Tuning an antibody against heat shock protein 15

A glutamate on a strand of heat shock protein 15 stands out in this site, reached by both the first and second heavy-chain loops of an antibody Fv. Nothing here is measured: the structures are predictions, and each change in binding is a computational model's judgment of them.

The target sequence is: MDEQRLDKWLWCTRFLKTRSLAHDTIKAGRVSVNGVTAKPAKTVSVGDEIVINQPPYQFIVQVLGIAAQRVSAPLARTLYAETAASLEARESLAETLRLGHSHEDRTAGKLSKRDRRAREAMKRDSWRESP

The starting Fv is: VH: EVQLVESGGGLIQPGGSLRLSCVVSGFTLSNYYMSWIRQAPGKGLEWVSVIFLTGNTYYADSVKGRFTISRDSSQNTLYLQMNSLRAEDTAVYYCARDSTELAAWGQGTLVTVSS VL: DIQMTQSPSPLSASVGDRVTITCQASQDIDDNLNWYQQKPGKAPKLLIHDASSLQAGVPSRFSGSGSGTDFTFTISSLQPEDIATYYCQQVDDKRRTFGGGTKVEIK

Structure prediction before any mutation:
């Protein structure tokens, strides 16, 4: 398999929980391939660079492989490589949100609770929330 | 305001080496795909190289193995190292922010490869 | 590499004429195509991105259309300041190739 539809790839690699959500995320302009905002019919292949904006977070990954079906989390992680800079930016933002939440957000949040709040914040078109 | 300023062009003999620099301002270099494009005198535009957000690099076949694109994010500067220069490398070299709607170009720097 | 074939080259037209430039890709590039204008001695200027989306500040007489392999750039009423060379560029692939250019002259 030399290429795959982007919506299927995002679903197979577990970036999005359903293929319908992956399709909608692409249609909303939140995913780019090789620097170009993608459309739902876009296909990807090994070596492509994908930017996924799930506000407040952003993922920058290189495609390493394609699976025919949605796979387990360990196998999914073998299908892409995230840059150290992308990972560090996401982890720094998560720490900032955790620290900022001690003054504005009244949750005593653990990382998992902050993950749920970050999911709500994904509606914003920014990887960094305002304080 | 977005600005890209190329430098380092000049006259060089065949076989020589030259490093072009592109200092950018008004944006963070590592957040964008960056490219070098060249134009030989009287000819069309030729894509030379691109550096991706991951740091992966791609080259035109005509320069692969001789040219290296790189960046220094702390200095907001893009580079093109040109080795084993040939007469056909003579061109104006443009630095560009490689984006669909946010494309931006410098004014270019002239490289002349001649005896 | 994706080959981009532009026609015509060159092109002569009168002020007020409708000018049409075509660009054909060697494979399906969806709408991932830019149109550039380059005036003598200047860097190229992006006019149209995503095949049909006009850049801010670009006059409405410029337009683009197409998807897949066949693309069209149109100047609805040619003006003296439109003397330039026009290039298409595909950005679907990692290697961002350009068309050969179309030099537009006023006769």
């Amino acid at each position: 398999m030399d290429e795959q539809r982007l919506d299927k790839w995002l679903w197979c690699t577990r970036f999005l929980k359903t293929r319908s959500l992956a399709h909608d995320t692409i249609k909303a302009g939140r995913v780019s391939v090789n620097g170009v905002t993608a459309k739902p019919a876009k296909t990807v292949s090994v070596g492509d660079e994908i930017v996924i904006n799930q506000p407040p977070y952003q993922f920058i990954v290189q495609v390493l492989g394609i699976a025919a079906q949605r796979v387990s989390a360990p196998l999914a992680r073998t299908l892409y490589a995230e840059t150290a800079a992308s990972l560090e930016a996401r982890e720094s933002l998560a720490e900032t949100l955790r620290l900022g939440h001690s003054h504005e957000d009244r949750t005593a949040g653990k990382l998992s609770k902050r993950d749920r709040r970050a999911r709500e914040a994904m509606k914003r078109d920014s990887w960094r929330e305002s304080p | 305001e977005v600005q890209l300023v190329e430098s380092g062009g000049g006259l060089i003999q065949p076989g020589g080496s030259l490093r072009l620099s592109c200092v950018v301002s008004g944006f963070t270099l590592s957040n964008y795909y960056m490219s070098w494009i060249r134009q030989a005198p009287g000819k069309g535009l030729e894509w030379v190289s691109v550096i991706f957000l991951t740091g992966n690099t791609y080259y035109a076949d005509s320069v692969k193995g001789r040219f290296t694109i790189s960046r220094d994010s702390s200095q907001n500067t893009l580079y093109l190292q040109m080795n084993s220069l040939r007469a056909e490398d003579t061109a104006v070299y443009y630095c560009a922010r490689d984006s669909t709607e946010l494309a931006a170009w410098g004014q270019g720097t002239l490289v002349t490869v001649s005896s | 590499d994706i080959q981009m074939t532009q026609s015509p080259s060159p092109l002569s037209a009168s002020v007020g004429d409708r000018v049409t430039i075509t660009c054909q890709a060697s494979q399906d590039i969806d709408d991932n195509l830019n149109w550039y204008q380059q005036k003598p001695g200047k860097a190229p200027k992006l006019l149209i991105h995503d095949a049909s989306s006009l850049q801010a500040g670009v006059p409405s007489r410029f337009s683009g259309s197409g998807s897949g392999t066949d693309f069209t750039f149109t100047i609805s009423s040619l003006q003296p300041e439109d003397i330039a060379t026009y290039y298409c560029q595909q950005v679907d692939d990692k290697r961002r190739t350009f068309g050969g250019g179309t030099k537009v002259e006023i006769k």

Numbering runs sequentially along each chain and follows no antibody convention. The glutamate is target E49, surrounded by heavy Y33, F52, L53 and T54. The light chain meets the target loop carrying N34, V36, K39 and K42, and also reaches target G47 and D48.

Round 1 makes two heavy swaps, N to V at position 56 and S to T at position 99. Heavy N56, in CDR-H2, hydrogen-bonds to target Q62, while heavy S99, in CDR-H3, has no lasting contact with the target. The pair ranks better and becomes the incumbent, the design on which further swaps are made. The valine only grazes Q62, the threonine stays clear, and the pose shifts. These contacts do not explain the gain, and neither swap can claim it alone.

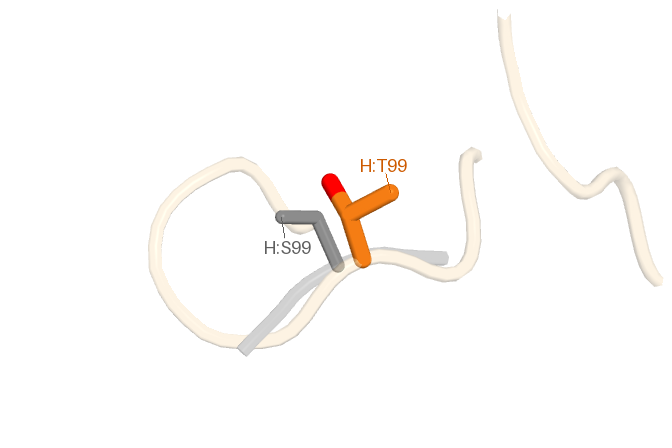
Heavy S to T at position 99, with no target residue near enough to draw; close-ups show old side chains in gray, new ones in orange and target residues in blue. Dashes in these pictures mark polar contacts in a single prediction; the text follows the consensus of the predictions, so the two can differ.

Round 2 swaps heavy F to R at position 52, where the CDR-H2 ring lies against target N34 and E49. By the model, the variant is far less likely to bind, and it is dropped. No reliable pose emerges, so we can only suppose that a positive charge near E49 is poor compensation for the ring.

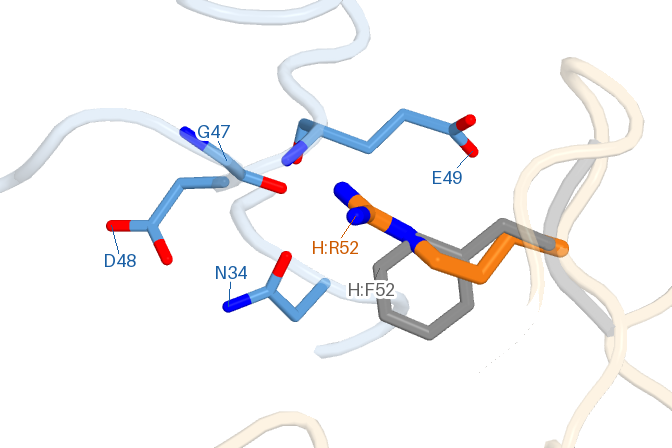
Heavy F to R at position 52, laid onto the earlier pose, with target N34, G47, D48 and E49.

Next door, round 3 changes heavy L to A at position 53. The leucine rests against target E49 and I60 and makes a backbone hydrogen bond to E49. Alanine ranks far worse, so leucine stays. The model cannot place this variant with confidence, but a methyl group is plausibly too short to cover the hydrophobic I60.

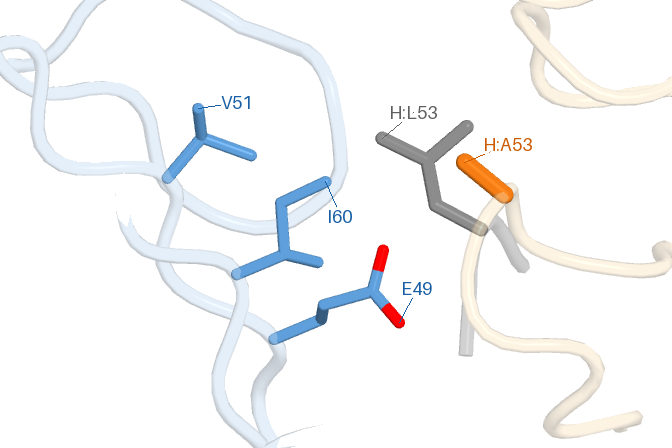
Heavy L to A at position 53, laid onto the earlier pose, with target E49, V51 and I60.

Round 4 tries heavy Y to W at position 33, in CDR-H1. The tyrosine lies across target N34, G35 and E49, hydrogen-bonding to E49 and the G35 backbone. The result is expected to be a much weaker binder and is set aside. Tryptophan still bonds to E49 and touches N34, but loses G35 and the packing against E49, while heavy F52 comes away from N34. The larger ring probably fits badly and disturbs its neighbor.

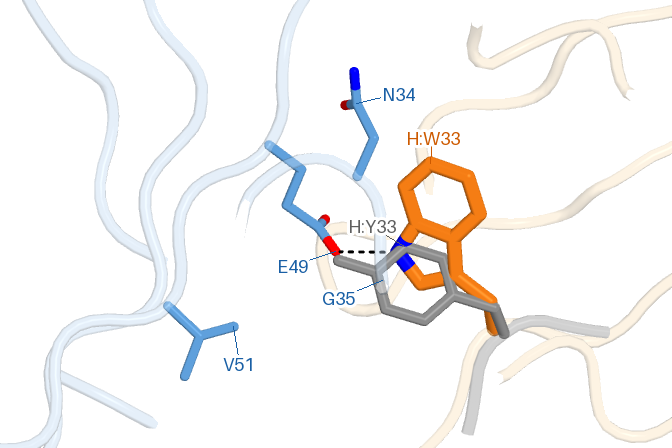
Heavy Y to W at position 33, with target N34, G35, E49 and V51.

Round 5 combines heavy Y to F at position 33 with light D to S at position 30. The tyrosine has the contacts just described, and the CDR-L1 aspartate just brushes target K39. This ranks worse, and the incumbent holds. Phenylalanine keeps the packing without the hydrogen bonds, and serine leaves K39. In a shifted pose, heavy V56 settles against target Q62 and light D50 pairs with K39. The missing hydroxyl is the natural suspect, though it is not isolated here.

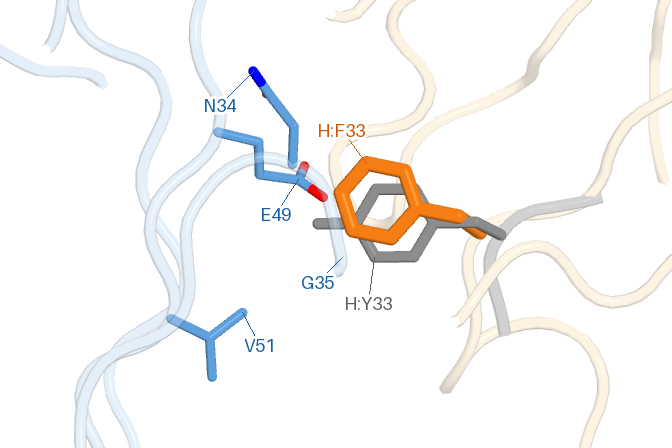
Heavy Y to F at position 33, with target N34, G35, E49 and V51.

In round 6 the swap is light D to T at position 31, a CDR-L1 residue salt-bridged to target K39. It is predicted to stabilize the complex and is carried forward. The threonine and light N32 now hydrogen-bond to K39, and light D50 in CDR-L2 takes over the salt bridge, although light K94 slips off target G47. The lysine seems better served by this polar network than by its original partner.

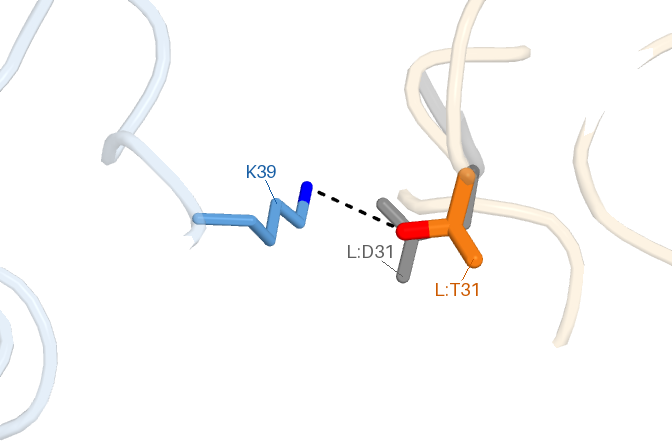
Light D to T at position 31, with target K39.

Round 7 repeats heavy F to R at position 52 on the new incumbent, again replacing the ring against target N34 and E49. It ranks far worse and is discarded. This time there is a pose to read: arginine lies along E49 and hydrogen-bonds to N34 and the target G47 backbone, while light K94 gains contact with N34. Those bonds presumably cannot repay losing the aromatic face and stripping water from a charged group.

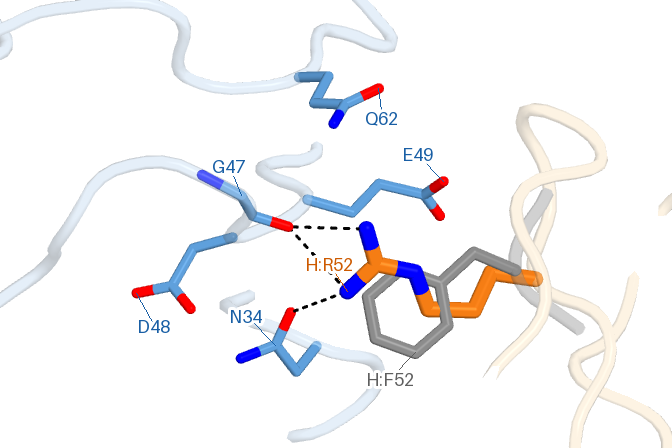
Heavy F to R at position 52, with target N34, G47, D48, E49 and Q62.

Round 8 tests light D to S at position 30 alone, where the aspartate now leans on target K39. The ranking is essentially unchanged, and the swap is not kept. Serine only skims the lysine, suggesting that this contact is worth little.

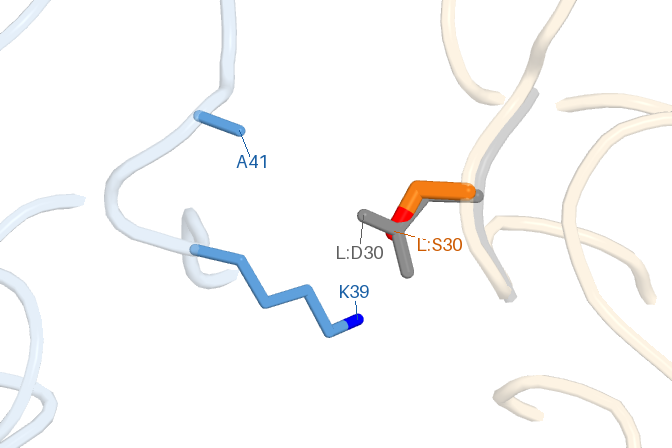
Light D to S at position 30, with target K39 and A41.

Round 9 swaps heavy T to S at position 54. This CDR-H2 threonine touches target E49 and T83 and holds E49 through backbone and side-chain hydrogen bonds. The variant is expected to be a stronger binder and takes over as incumbent. Serine keeps the bonds to E49, gives up the threonine's packing, and both touches and hydrogen-bonds to target Q62. Heavy Y33 loses its bond to target G35. Removing the methyl may free the hydroxyl to bridge E49 and Q62.

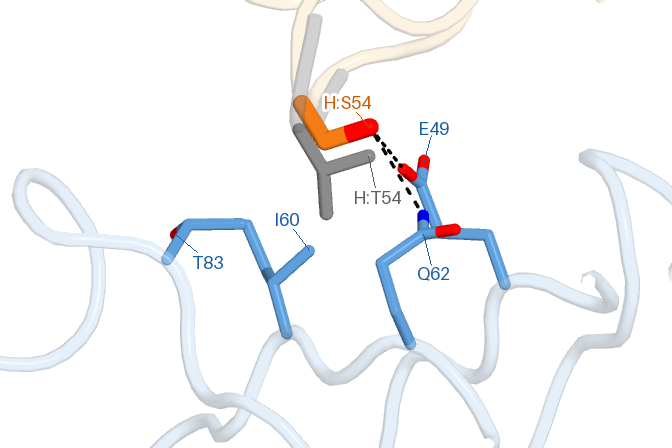
Heavy T to S at position 54, with target E49, I60, Q62 and T83.

Round 10 pairs heavy E to S at position 101 with light D to S at position 30. The CDR-H3 glutamate has no persistent target partner, and the aspartate rests on target K39. Together they are predicted to destabilize the complex, so neither is kept. Heavy S101 also stays off the target, and light S30 hardly reaches K39. Heavy Y33 regains its bond to target G35, while heavy S54 loses its packing against target Q62. The contacts offer no clear cause.

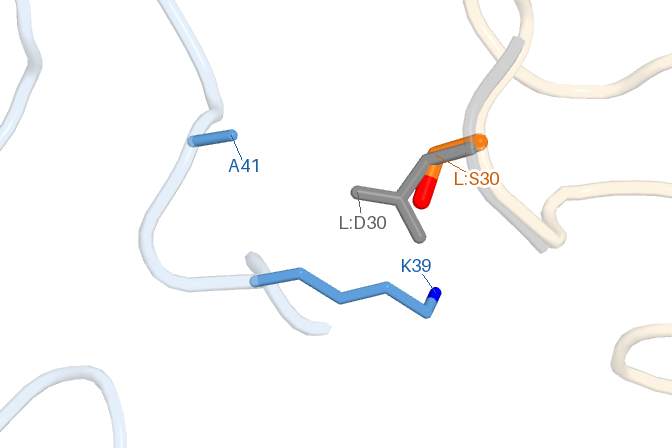
Light D to S at position 30, beside target K39 and A41.

Round 11 brings heavy L to I at position 29 and heavy V to N at position 56. The CDR-H1 leucine makes no regular target contact, and the valine grazes target Q62. The pair ranks about level with the incumbent, which stays. Each new residue behaves like its predecessor, but heavy S54 lets go of Q62, heavy Y33 bonds to target G35 again, and light K94 meets target N34. These changes may cancel, and valine looks dispensable in this setting.

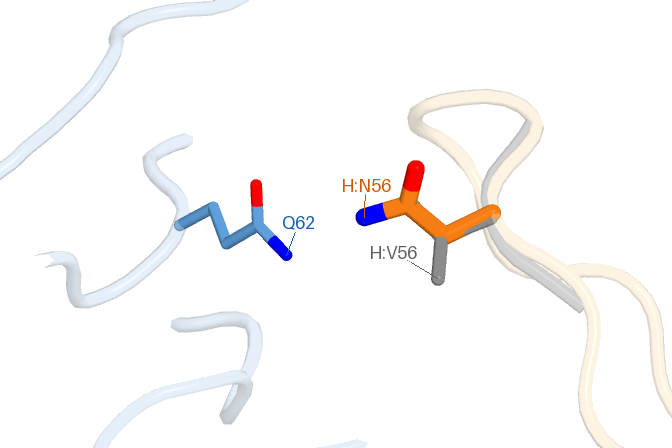
Heavy V to N at position 56, with target Q62.

Round 12 changes two CDR-H2 aromatics, heavy F to T at position 52 and heavy Y to R at position 58. The first covers target N34 and E49, and the second hydrogen-bonds to the target G47 backbone. The model finds binding far less likely, and both rings stay. Threonine bonds to E49, but arginine finds no stable partner. Light K94 picks up N34 and G47, while contacts with target Q62 and K39 thin out. Losing heavy F52 would fit the earlier results, though either swap could contribute.

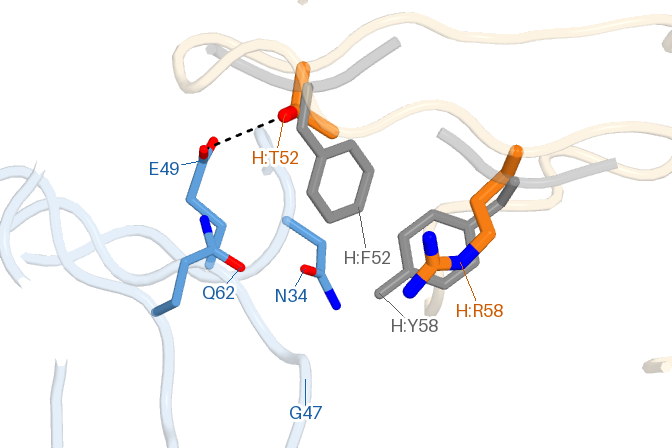
Heavy F to T at position 52 and Y to R at position 58, with target N34, G47, E49 and Q62.

Round 13 returns to light D to S at position 30 by itself, with the aspartate still against target K39. Predicted binding hardly moves, and the incumbent remains. Serine again makes only glancing contact. Since round 10 uses the same incumbent, its loss points to the swap at heavy 101, perhaps through an effect on loop shape.

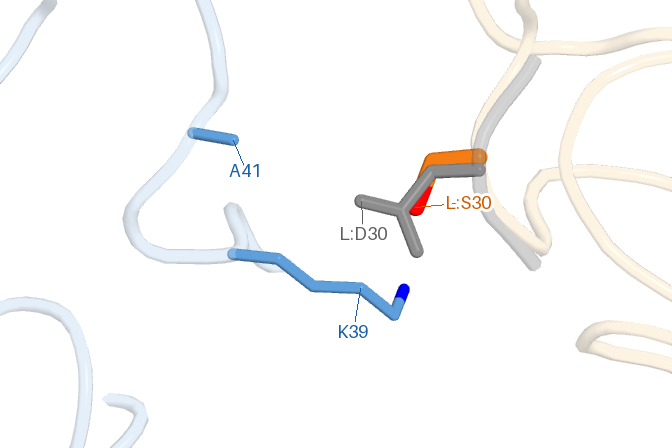
Light D to S at position 30, near target K39 and A41.

Round 14 isolates heavy L to I at position 29, which has no settled contact with the target. It ranks about the same and is not adopted. Isoleucine gains no contact either, as seems reasonable for a conservative swap off the interface.

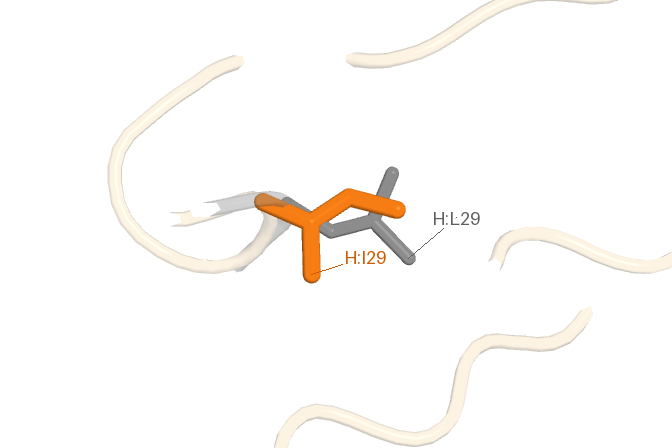
Heavy L to I at position 29, with no target residue close enough to draw.

Round 15 tries heavy L to M at position 53, where leucine touches target I60 and E49 and bonds to E49 through the backbone. A weaker binder is expected, so leucine is retained. Methionine keeps I60 but loses E49 altogether. Elsewhere, heavy T100 meets target V36 and light D30 loses its packing on target K39. Taken with alanine, this suggests that both hydrophobic bulk and branched shape matter.

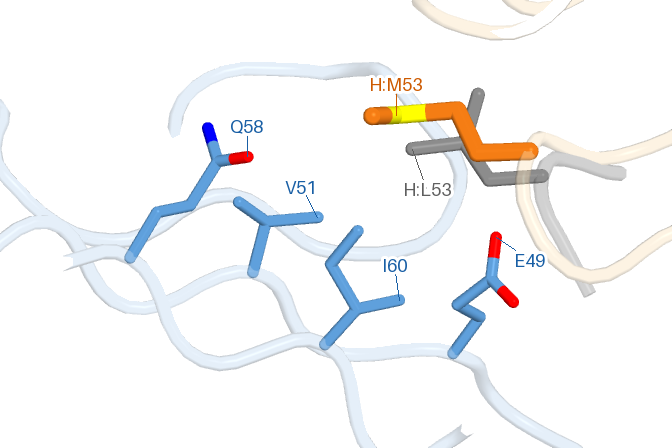
Heavy L to M at position 53, with target E49, V51, Q58 and I60.

Round 16 joins heavy Y to F at position 33 with heavy S to T at position 54. Both old residues hydrogen-bond to target E49, with the tyrosine also covering target N34 and G35 and the serine engaging target Q62. The combination ranks worse and is dropped. Phenylalanine keeps the packing but cannot bond to E49, threonine trades Q62 for its earlier packing on E49 and target T83, and light K94 touches N34. Both swaps plausibly cost something, in line with rounds 5 and 9.

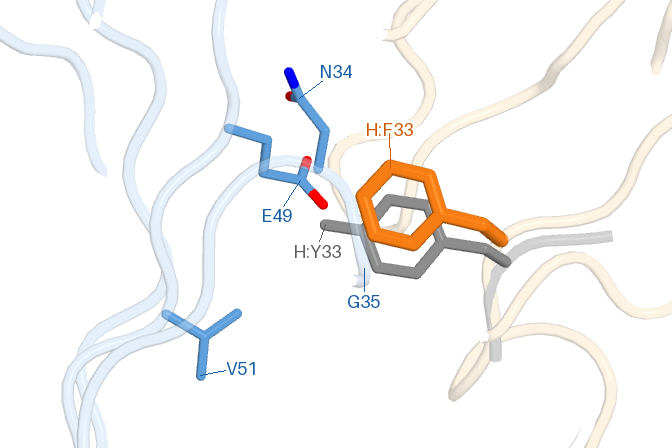
Heavy Y to F at position 33, beside target N34, G35, E49 and V51.

The best design overall is the incumbent from round 9, carrying heavy S54, V56 and T99 and light T31. It ranks far better than the start, and its interface is predicted with confidence.

Its sequence is: VH: EVQLVESGGGLIQPGGSLRLSCVVSGFTLSNYYMSWIRQAPGKGLEWVSVIFLSGVTYYADSVKGRFTISRDSSQNTLYLQMNSLRAEDTAVYYCARDTTELAAWGQGTLVTVSS VL: DIQMTQSPSPLSASVGDRVTITCQASQDIDTNLNWYQQKPGKAPKLLIHDASSLQAGVPSRFSGSGSGTDFTFTISSLQPEDIATYYCQQVDDKRRTFGGGTKVEIK

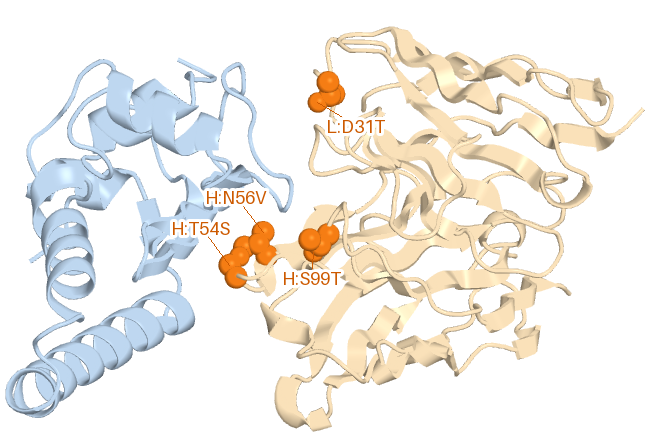
The whole final complex, with the target pale blue, the binder pale orange and side chains that differ from the start as orange spheres.

The predictions favor a close-fitting, uncharged collar around target E49: tyrosine at heavy 33 for its ring and probably its hydroxyl, phenylalanine at heavy 52 against target N34, leucine at heavy 53 reaching target I60, and a small hydroxyl side chain at heavy 54 that also finds target Q62. At target K39 they favor neutral polar groups at light 31 and 32, with the charge supplied by light D50. Heavy Y58 and light V91, D92, K94 and R96 complete the modelled interface at target G47, V36, K42, D48 and N34 respectively, though none is tested alone.

Light 30 and heavy 29 tolerate the swaps tried, whereas heavy E101 appears worth keeping despite lacking a steady contact. Above all, the predictions argue against enlarging the ring at heavy 33, shrinking or unbranching heavy 53, or trading the ring at heavy 52 for a charged side chain, even one that adds hydrogen bonds.